User: The target is an Lrp/AsnC ligand binding domain-containing protein from Nitrososphaerota, possibly just one domain of it: MNKAFVLLNVKSGYEDSIKDALKKIRGVTISHAIYGKYDFMITMESSTQDELKIDIFALRKMTGVTSTLSMIVIE

The starting binder is an antibody Fv: VH: EVKLVESGGGLVQPGGSLKLSCATSGFTFSEHIMYWVRQNSEKRLEWVAFIMPDEENKFYADIVKGRFTISRDNAKNTLYLQMSRLKSEDTAMYYCTRAEFLESAGGYLVRVLSDWGQGTLVTVSA VL: DIQMTQTTSSLSASLGDRVTISCRASQDISNYLNWYQQKPDGTVKLLIFYASNLHSGVPSRFSGSGSGTDYSLTISNLEQEDIATYFCQQSRSVSVTFGGGTKLEIL

Computed backbone of the complex, before any changes:
Amino acid sequence: MNKAFVLLNVKSGYEDSIKDALKKIRGVTISHAIYGKYDFMITMESSTQDELKIDIFALRKMTGVTSTLSMIVIE
Amino acid sequence: EVKLVESGGGLVQPGGSLKLSCATSGFTFSEHIMYWVRQNSEKRLEWVAFIMPDEENKFYADIVKGRFTISRDNAKNTLYLQMSRLKSEDTAMYYCTRAEFLESAGGYLVRVLSDWGQGTLVTVSA
Amino acid sequence: DIQMTQTTSSLSASLGDRVTISCRASQDISNYLNWYQQKPDGTVKLLIFYASNLHSGVPSRFSGSGSGTDYSLTISNLEQEDIATYFCQQSRSVSVTFGGGTKLEIL
């Protein structure tokens, strides 16, 4: 399994819609709303590294997402 | 109006090289994944390569890996495909396409090839 | 790779008819199935995405259905402009794949 941690920022007012939408994003296994420089931290898993990269990019296309920071697990 | 115009196709001998270009307008090029898709003489469509908006993450079909290089210039709104060591089975119409993520009625994000150019013909023949 | 099969390579129908074009995937693609129309001049347009969602600007006489491995495109009340080849395409995997196409001719 290929894994990543992704931090998201969202537009003000989109927190609830993003929480719901993350349940439908392919590869998202865990999500948490967090306090700090980012609004959400999520764990993603995919069968290939290439699939993981596409799935992470799709997060940026969610309505209300302003930025992402991804950390690919190397193990 | 979304516009994709491919160029650079032609007749080339096996082992030869060609560079395809795709000039785009009518959308924010730098925000989209871009694809090359080809159609052979049997009308079969297959993806060739795609490149992420960052200009660095590039993906290839197995049959072209090591021979083809996709690139883009976001400042010029142009997509490229450098083809090398061409084979007869590379003979096809090459399409430039824009990928999008569309939202289904149920809220799923779906990758589609929403806009296609008219294609440029590559013929590899001795 | 996920193989996409359109067993019917061509079919003929009359204006006003209803036709159904089938598409089968080699494994479950969970409705990540799109339909494209290629006109005789080579112009390609997206018709349907996610099995049944009509793309903006596409006439309502086009509809899609199916799930799992079996999918269909239905065209009701055929018009002359519907002369085209129709391709299914899965986007479940990174390596998108297309069916072989079904050419529609209107008698």

Where do they meet?

Model: All structures and binding effects described here are computed predictions, not measurements. Numbering runs sequentially along each chain, with binder residues marked heavy or light.

The heavy chain covers a target helix: heavy Phe59 meets its Asp50, heavy Phe50 and Met52 its Ile54, and heavy Ile33, Met52, Pro53 and Phe101 its Phe57. CDR-H3 also reaches target Lys24, Ile25 and Met62, while CDR-L3 faces target Arg26, Asp50 and Glu51.

User: What happens with heavy Glu103 to Trp plus light Tyr32 to Trp?

Model: This variant ranks worse than the starting design, which remains the parent sequence. Heavy Glu103 in CDR-H3 only grazes target Thr63, as light Tyr32 in CDR-L1 does target Arg26. The variant cannot be placed reliably on the target, so contacts don't explain the decline.

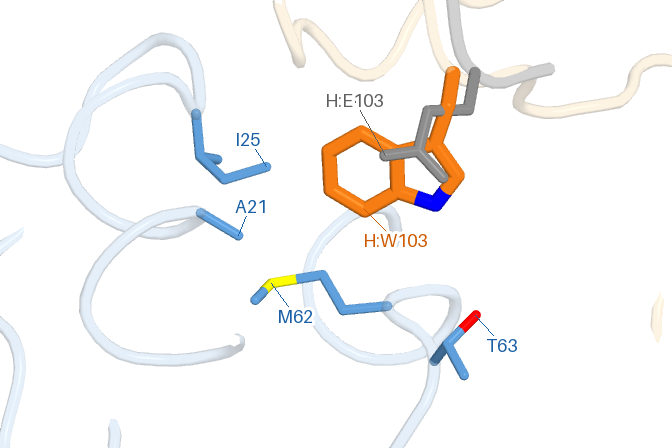
Heavy Glu103 to Trp, with the old side chain gray, the new one orange, and target Ala21, Ile25, Met62 and Thr63 blue. These views use one predicted model apiece and draw its polar contacts as dashes; some don't hold up in repeat predictions, and the text doesn't count them.

User: And heavy Phe59 to Tyr with light Val94 to Arg?

Model: The pair is predicted to be strongly deleterious and is dropped. Heavy Phe59 in CDR-H2 rests against target Asp50, and light Val94 in CDR-L3 against target Asp50 and Glu51. Arginine might seem suited to those acids, but no dependable model of the complex emerges, and neither swap can be blamed alone.

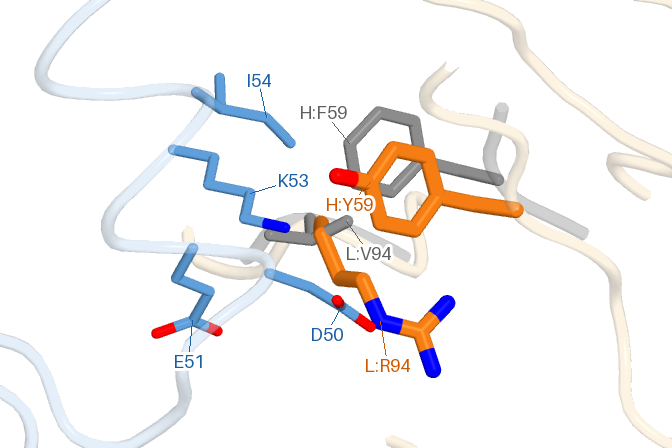
Light Val94 to Arg and heavy Phe59 to Tyr, with target Asp50, Glu51, Lys53 and Ile54.

User: What about heavy Ile33 to Leu?

Model: It is predicted to bind more tightly and becomes the parent sequence. This CDR-H1 position touches target Phe57 with either residue, and heavy Met52 gains contact with target Lys53. Leucine is the same size but branches farther from the backbone, which may let its neighbours settle better against the helix.

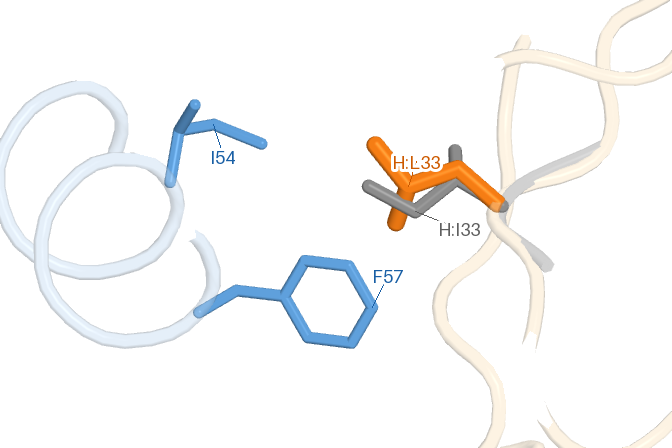
Heavy Ile33 to Leu, with target Ile54 and Phe57.

User: What does heavy Leu109 to Gly do?

Model: The swap is predicted to be damaging, so leucine stays. From CDR-H3 it nestles against target Ile25 and Met62, whereas glycine has no side chain to cover that hydrophobic patch. The backbone hydrogen bond from heavy Gly106 to target Lys24 also disappears, suggesting that the leucine helps hold the loop in place.

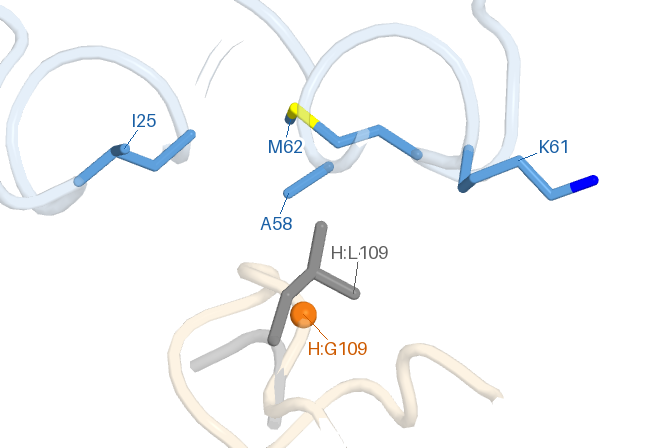
Heavy Leu109 to Gly, with target Ile25, Ala58, Lys61 and Met62.

User: How do light His55 to Lys and light Arg92 to Asn fare together?

Model: They are predicted to be beneficial, and both enter the parent sequence. In CDR-L3, light Arg92 forms a salt bridge with target Glu51 but sits near the positive target Arg26. Asparagine gives up that bridge, keeps the backbone hydrogen bond to target Arg26 and adds one from its side chain. Light Tyr32 now lies against that arginine too.

Relief of charge repulsion is a plausible reason. Light position 55 in CDR-L2 has no lasting target contact either way, though its contribution cannot be separated out.

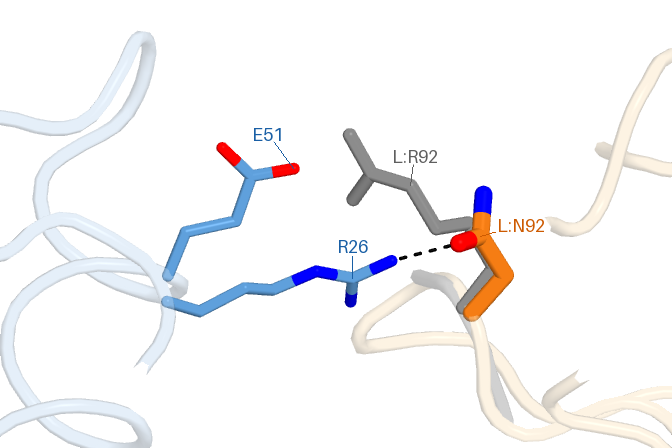
Light Arg92 to Asn, with target Arg26 and Glu51.

User: And light Asn92 to Trp?

Model: It is predicted to be neutral, and the parent sequence keeps asparagine. The backbone hydrogen bond to target Arg26 survives, while the side-chain bond gives way to the ring lying against that arginine. Light Tyr32 loses its contact there, so the gains and losses may cancel.

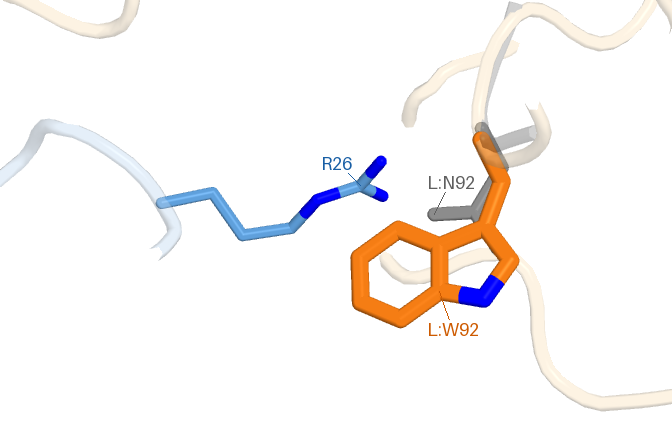
Light Asn92 to Trp, with target Arg26.

User: What about heavy Arg111 to Lys with light Asn92 to Lys?

Model: This variant ranks worse and is set aside. Heavy position 111 in CDR-H3 only brushes target Ile54 with either residue. Light Lys92 keeps just the backbone hydrogen bond to target Arg26, and although light Ser91 gains another, heavy Met52 and Phe59 lose target Lys53. A positive charge back beside target Arg26 may be unfavorable, but either swap could be responsible.

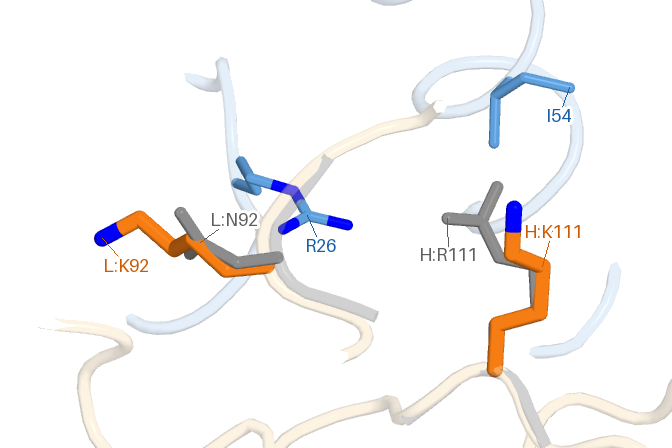
Light Asn92 to Lys and heavy Arg111 to Lys, with target Arg26 and Ile54.

User: How does heavy Arg111 to Met compare with the parent sequence?

Model: It is predicted to bind much more weakly, so arginine stays. A glancing contact with target Ile54 vanishes, heavy Asn57 stops resting on target Lys53, and light Val94 shifts from target Asp50 to Ile54. These small changes hardly explain so large a drop. The arginine may instead support the shape of its own loop.

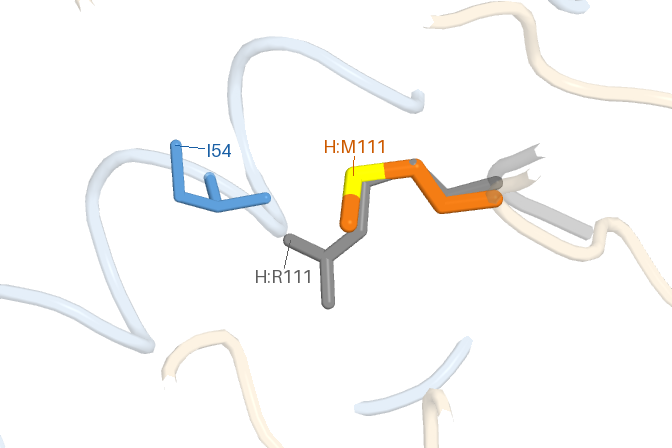
Heavy Arg111 to Met, with target Ile54.

User: What comes of heavy Glu31 to Asp plus heavy Tyr108 to Met?

Model: The pair is predicted to be tolerated, with no gain, and is not carried forward. Heavy position 31 in CDR-H1 bonds to target Lys61 through its backbone, which a shorter acid can do equally well. In CDR-H3, methionine lies along target Lys24 as tyrosine does, so that contact does not seem to need a ring.

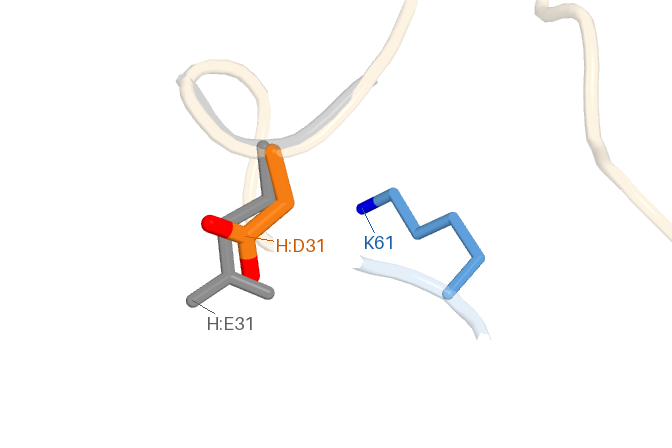
Heavy Glu31 to Asp, with target Lys61.

User: And heavy Gly106 to Leu?

Model: The variant ranks about level with the parent sequence, which stays as it is. Both residues make the same backbone hydrogen bond from CDR-H3 to target Lys24. The added side chain finds no new target contact, which probably explains why it matters so little.

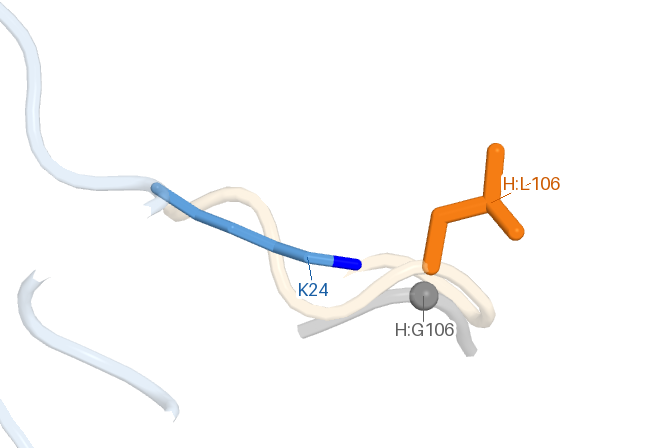
Heavy Gly106 to Leu, with target Lys24.

User: What happens with heavy Asn57 to Trp?

Model: This swap is predicted to be severely damaging and is discarded. In CDR-H2, the asparagine both rests on target Lys53 and hydrogen-bonds to it. Tryptophan still touches the lysine and reaches target Ile72, but the hydrogen bond is gone. A small polar partner appears to be worth more here than extra surface.

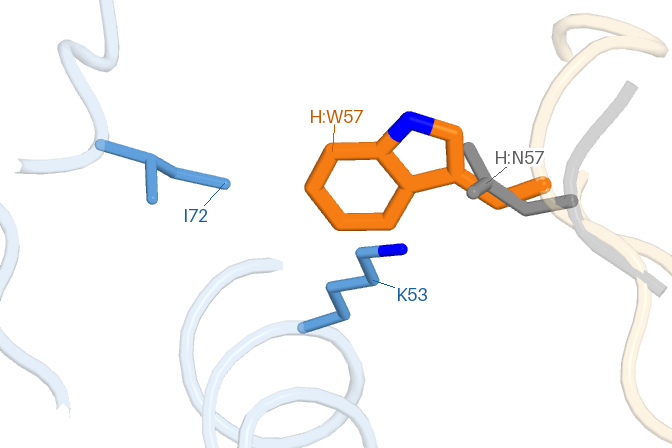
Heavy Asn57 to Trp, with target Lys53 and Ile72.

User: How about heavy Phe59 to Lys with heavy Glu103 to Leu?

Model: Together they rank far worse, and neither is kept. Heavy Phe59 spans target Asp50 and Lys53 in the parent sequence. Lysine forms a salt bridge with the aspartate but loses target Lys53, and light Val94 comes away from target Asp50. Heavy Leu103 gives up the faint contact with target Thr63. The blame cannot be divided, but the new salt bridge is not enough to carry the pair.

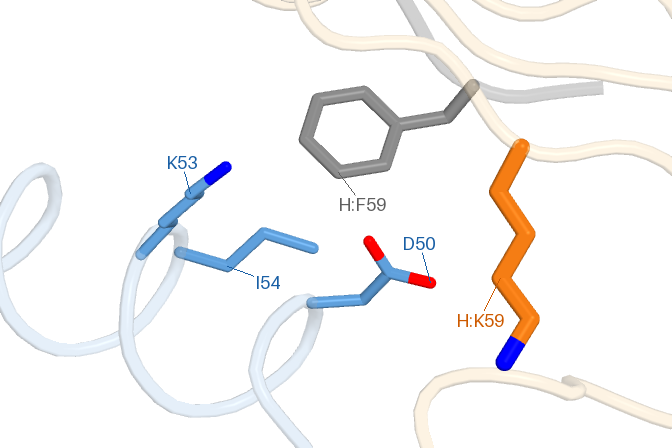
Heavy Phe59 to Lys, with target Asp50, Lys53 and Ile54.

User: What does heavy Phe101 to Trp do?

Model: It is predicted to be neutral, so phenylalanine remains. Either ring reaches from CDR-H3 to target Phe57, Ala58 and Lys61. Elsewhere, heavy Met52 picks up target Phe57 while heavy Asn57 sits less closely on target Lys53. There seems to be room for a larger aromatic, but no reward for it.

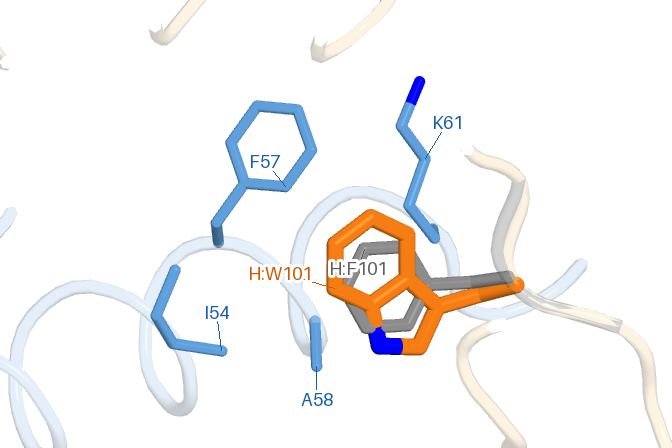
Heavy Phe101 to Trp, with target Ile54, Phe57, Ala58 and Lys61.

User: And heavy Phe50 to His?

Model: The variant is predicted to bind more weakly and is dropped. Heavy Phe50 in CDR-H2 presses on target Ile54, which histidine scarcely reaches. Heavy Met52 also loses that isoleucine, though heavy Leu33 gains it. A smaller, more polar ring is probably a poorer cover for this hydrophobic side chain.

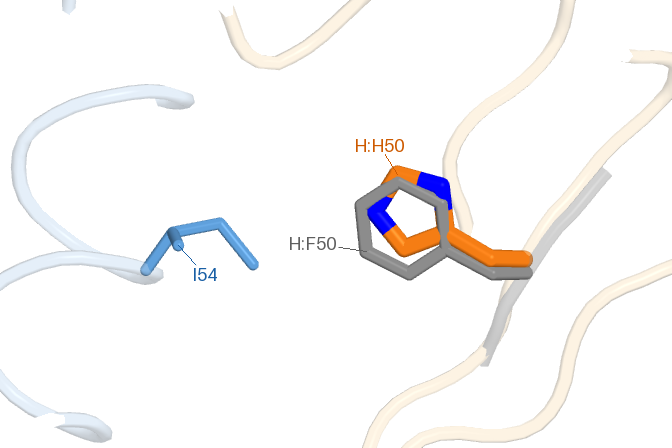
Heavy Phe50 to His, with target Ile54.

User: What about heavy Phe50 to Trp?

Model: It ranks worse as well, leaving phenylalanine in place. Tryptophan keeps the contact with target Ile54, and heavy Arg111 closes in on it too, but heavy Phe59 loses target Lys53. The extra bulk may displace its neighbours, so fit seems to count alongside hydrophobicity.

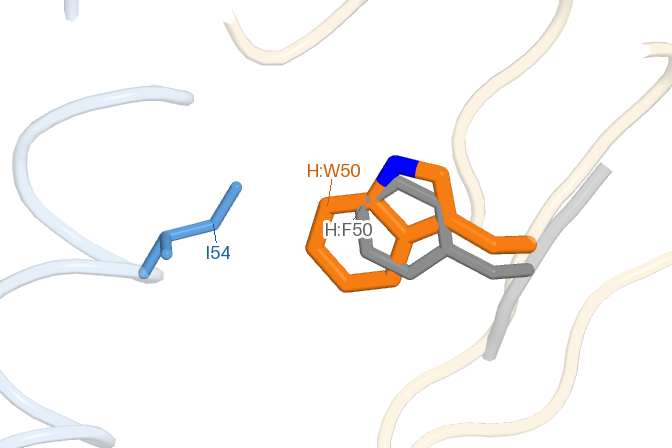
Heavy Phe50 to Trp, with target Ile54.

User: How does heavy Phe59 to Ile fare?

Model: The swap is predicted to be deleterious and is not kept. Isoleucine holds on to target Asp50 but no longer meets target Lys53. Heavy Arg111 and light Val94 gain contact with target Ile54 without making up the difference. The longer, flat phenyl ring probably spans this part of the helix better.

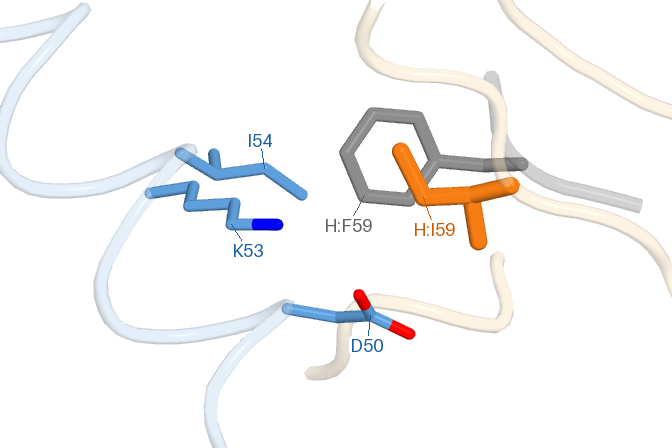
Heavy Phe59 to Ile, with target Asp50, Lys53 and Ile54.

User: And heavy Leu33 to Phe?

Model: Weaker binding is predicted, so leucine stays. The ring touches target Ile54 in addition to Phe57, and heavy Phe101 and Arg111 also settle on that isoleucine. However, heavy Met52 loses target Ile54 and heavy Phe59 loses target Lys53. The larger residue may crowd CDR-H2 out of its preferred position.

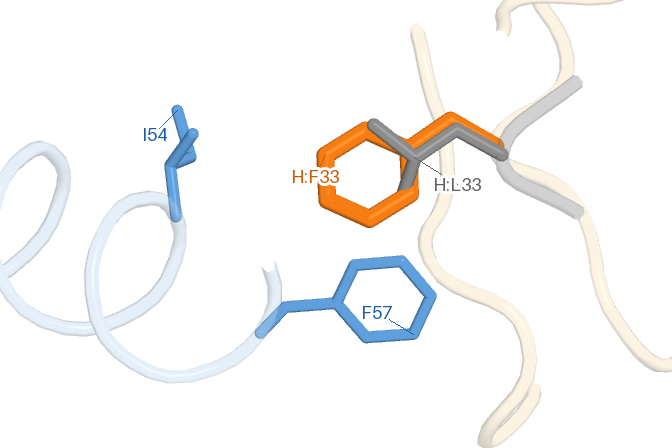
Heavy Leu33 to Phe, with target Ile54 and Phe57.

User: What happens with heavy Tyr108 to Asp plus heavy Leu109 to Lys?

Model: This variant ranks far worse, and the parent sequence is unchanged. Despite its opposite charge, aspartate only skims target Lys24, where tyrosine lies against it. Heavy Lys109 keeps target Met62 and hydrogen-bonds to the backbone of target Lys61, but loses target Ile25. Lost nonpolar contact is a likely cause, consistent with the glycine variant at heavy 109, though these swaps cannot be separated.

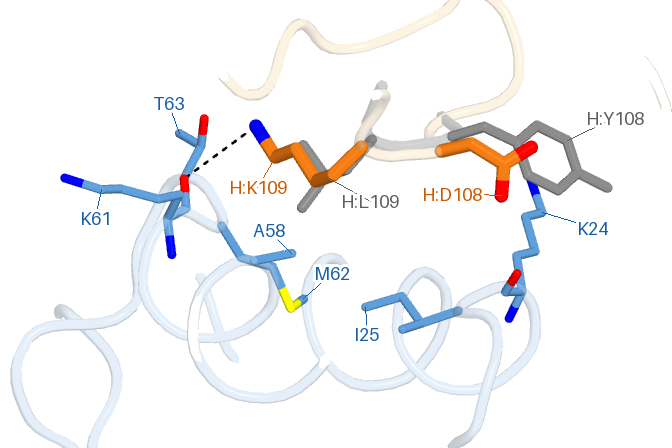
Heavy Leu109 to Lys and heavy Tyr108 to Asp, with target Lys24, Ile25, Ala58, Lys61, Met62 and Thr63.

User: Which design ranks best overall?

Model: The one carrying heavy Ile33 to Leu, light His55 to Lys and light Arg92 to Asn. It ranks far better than the start, and its interface is predicted with moderate confidence.

Its sequence is: VH: EVKLVESGGGLVQPGGSLKLSCATSGFTFSEHLMYWVRQNSEKRLEWVAFIMPDEENKFYADIVKGRFTISRDNAKNTLYLQMSRLKSEDTAMYYCTRAEFLESAGGYLVRVLSDWGQGTLVTVSA VL: DIQMTQTTSSLSASLGDRVTISCRASQDISNYLNWYQQKPDGTVKLLIFYASNLKSGVPSRFSGSGSGTDYSLTISNLEQEDIATYFCQQSNSVSVTFGGGTKLEIL

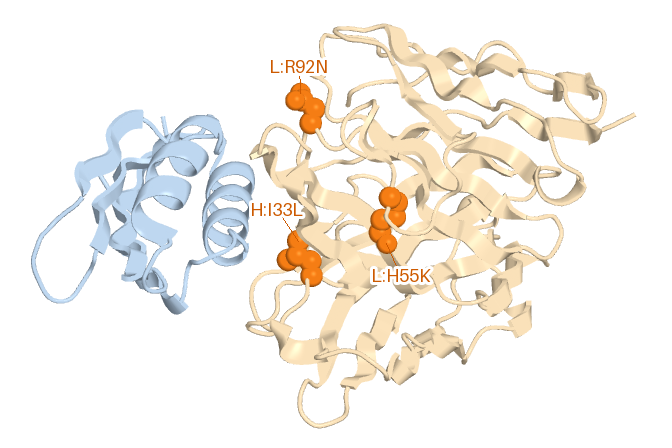
The whole final complex, with the target pale blue, the binder pale orange and the side chains that differ from the start as orange spheres.

User: What does this target want from a binder?

Model: The predictions favor closely fitted hydrophobic side chains along the target helix: leucine at heavy 33 and an aromatic at heavy 101 for target Phe57, phenylalanine at heavy 50 and methionine at heavy 52 for target Ile54, and phenylalanine at heavy 59 across target Asp50 and Lys53. Heavy Leu109 covers target Ile25 and Met62.

Beside the target's positive residues, they favor uncharged partners: asparagine at heavy 57 for target Lys53, asparagine or tryptophan at light 92 for target Arg26, and tyrosine or methionine at heavy 108 for target Lys24. Heavy Arg111 is worth keeping despite its slight contact, while heavy 31 and 106 bond through the backbone and appear more permissive.

They disfavor extra bulk at heavy 33, 50 and 57, a polar ring at heavy 50, and removing the side chain at heavy 109. Variants that replace nonpolar contacts with charged residues also rank poorly, even where the charges look complementary.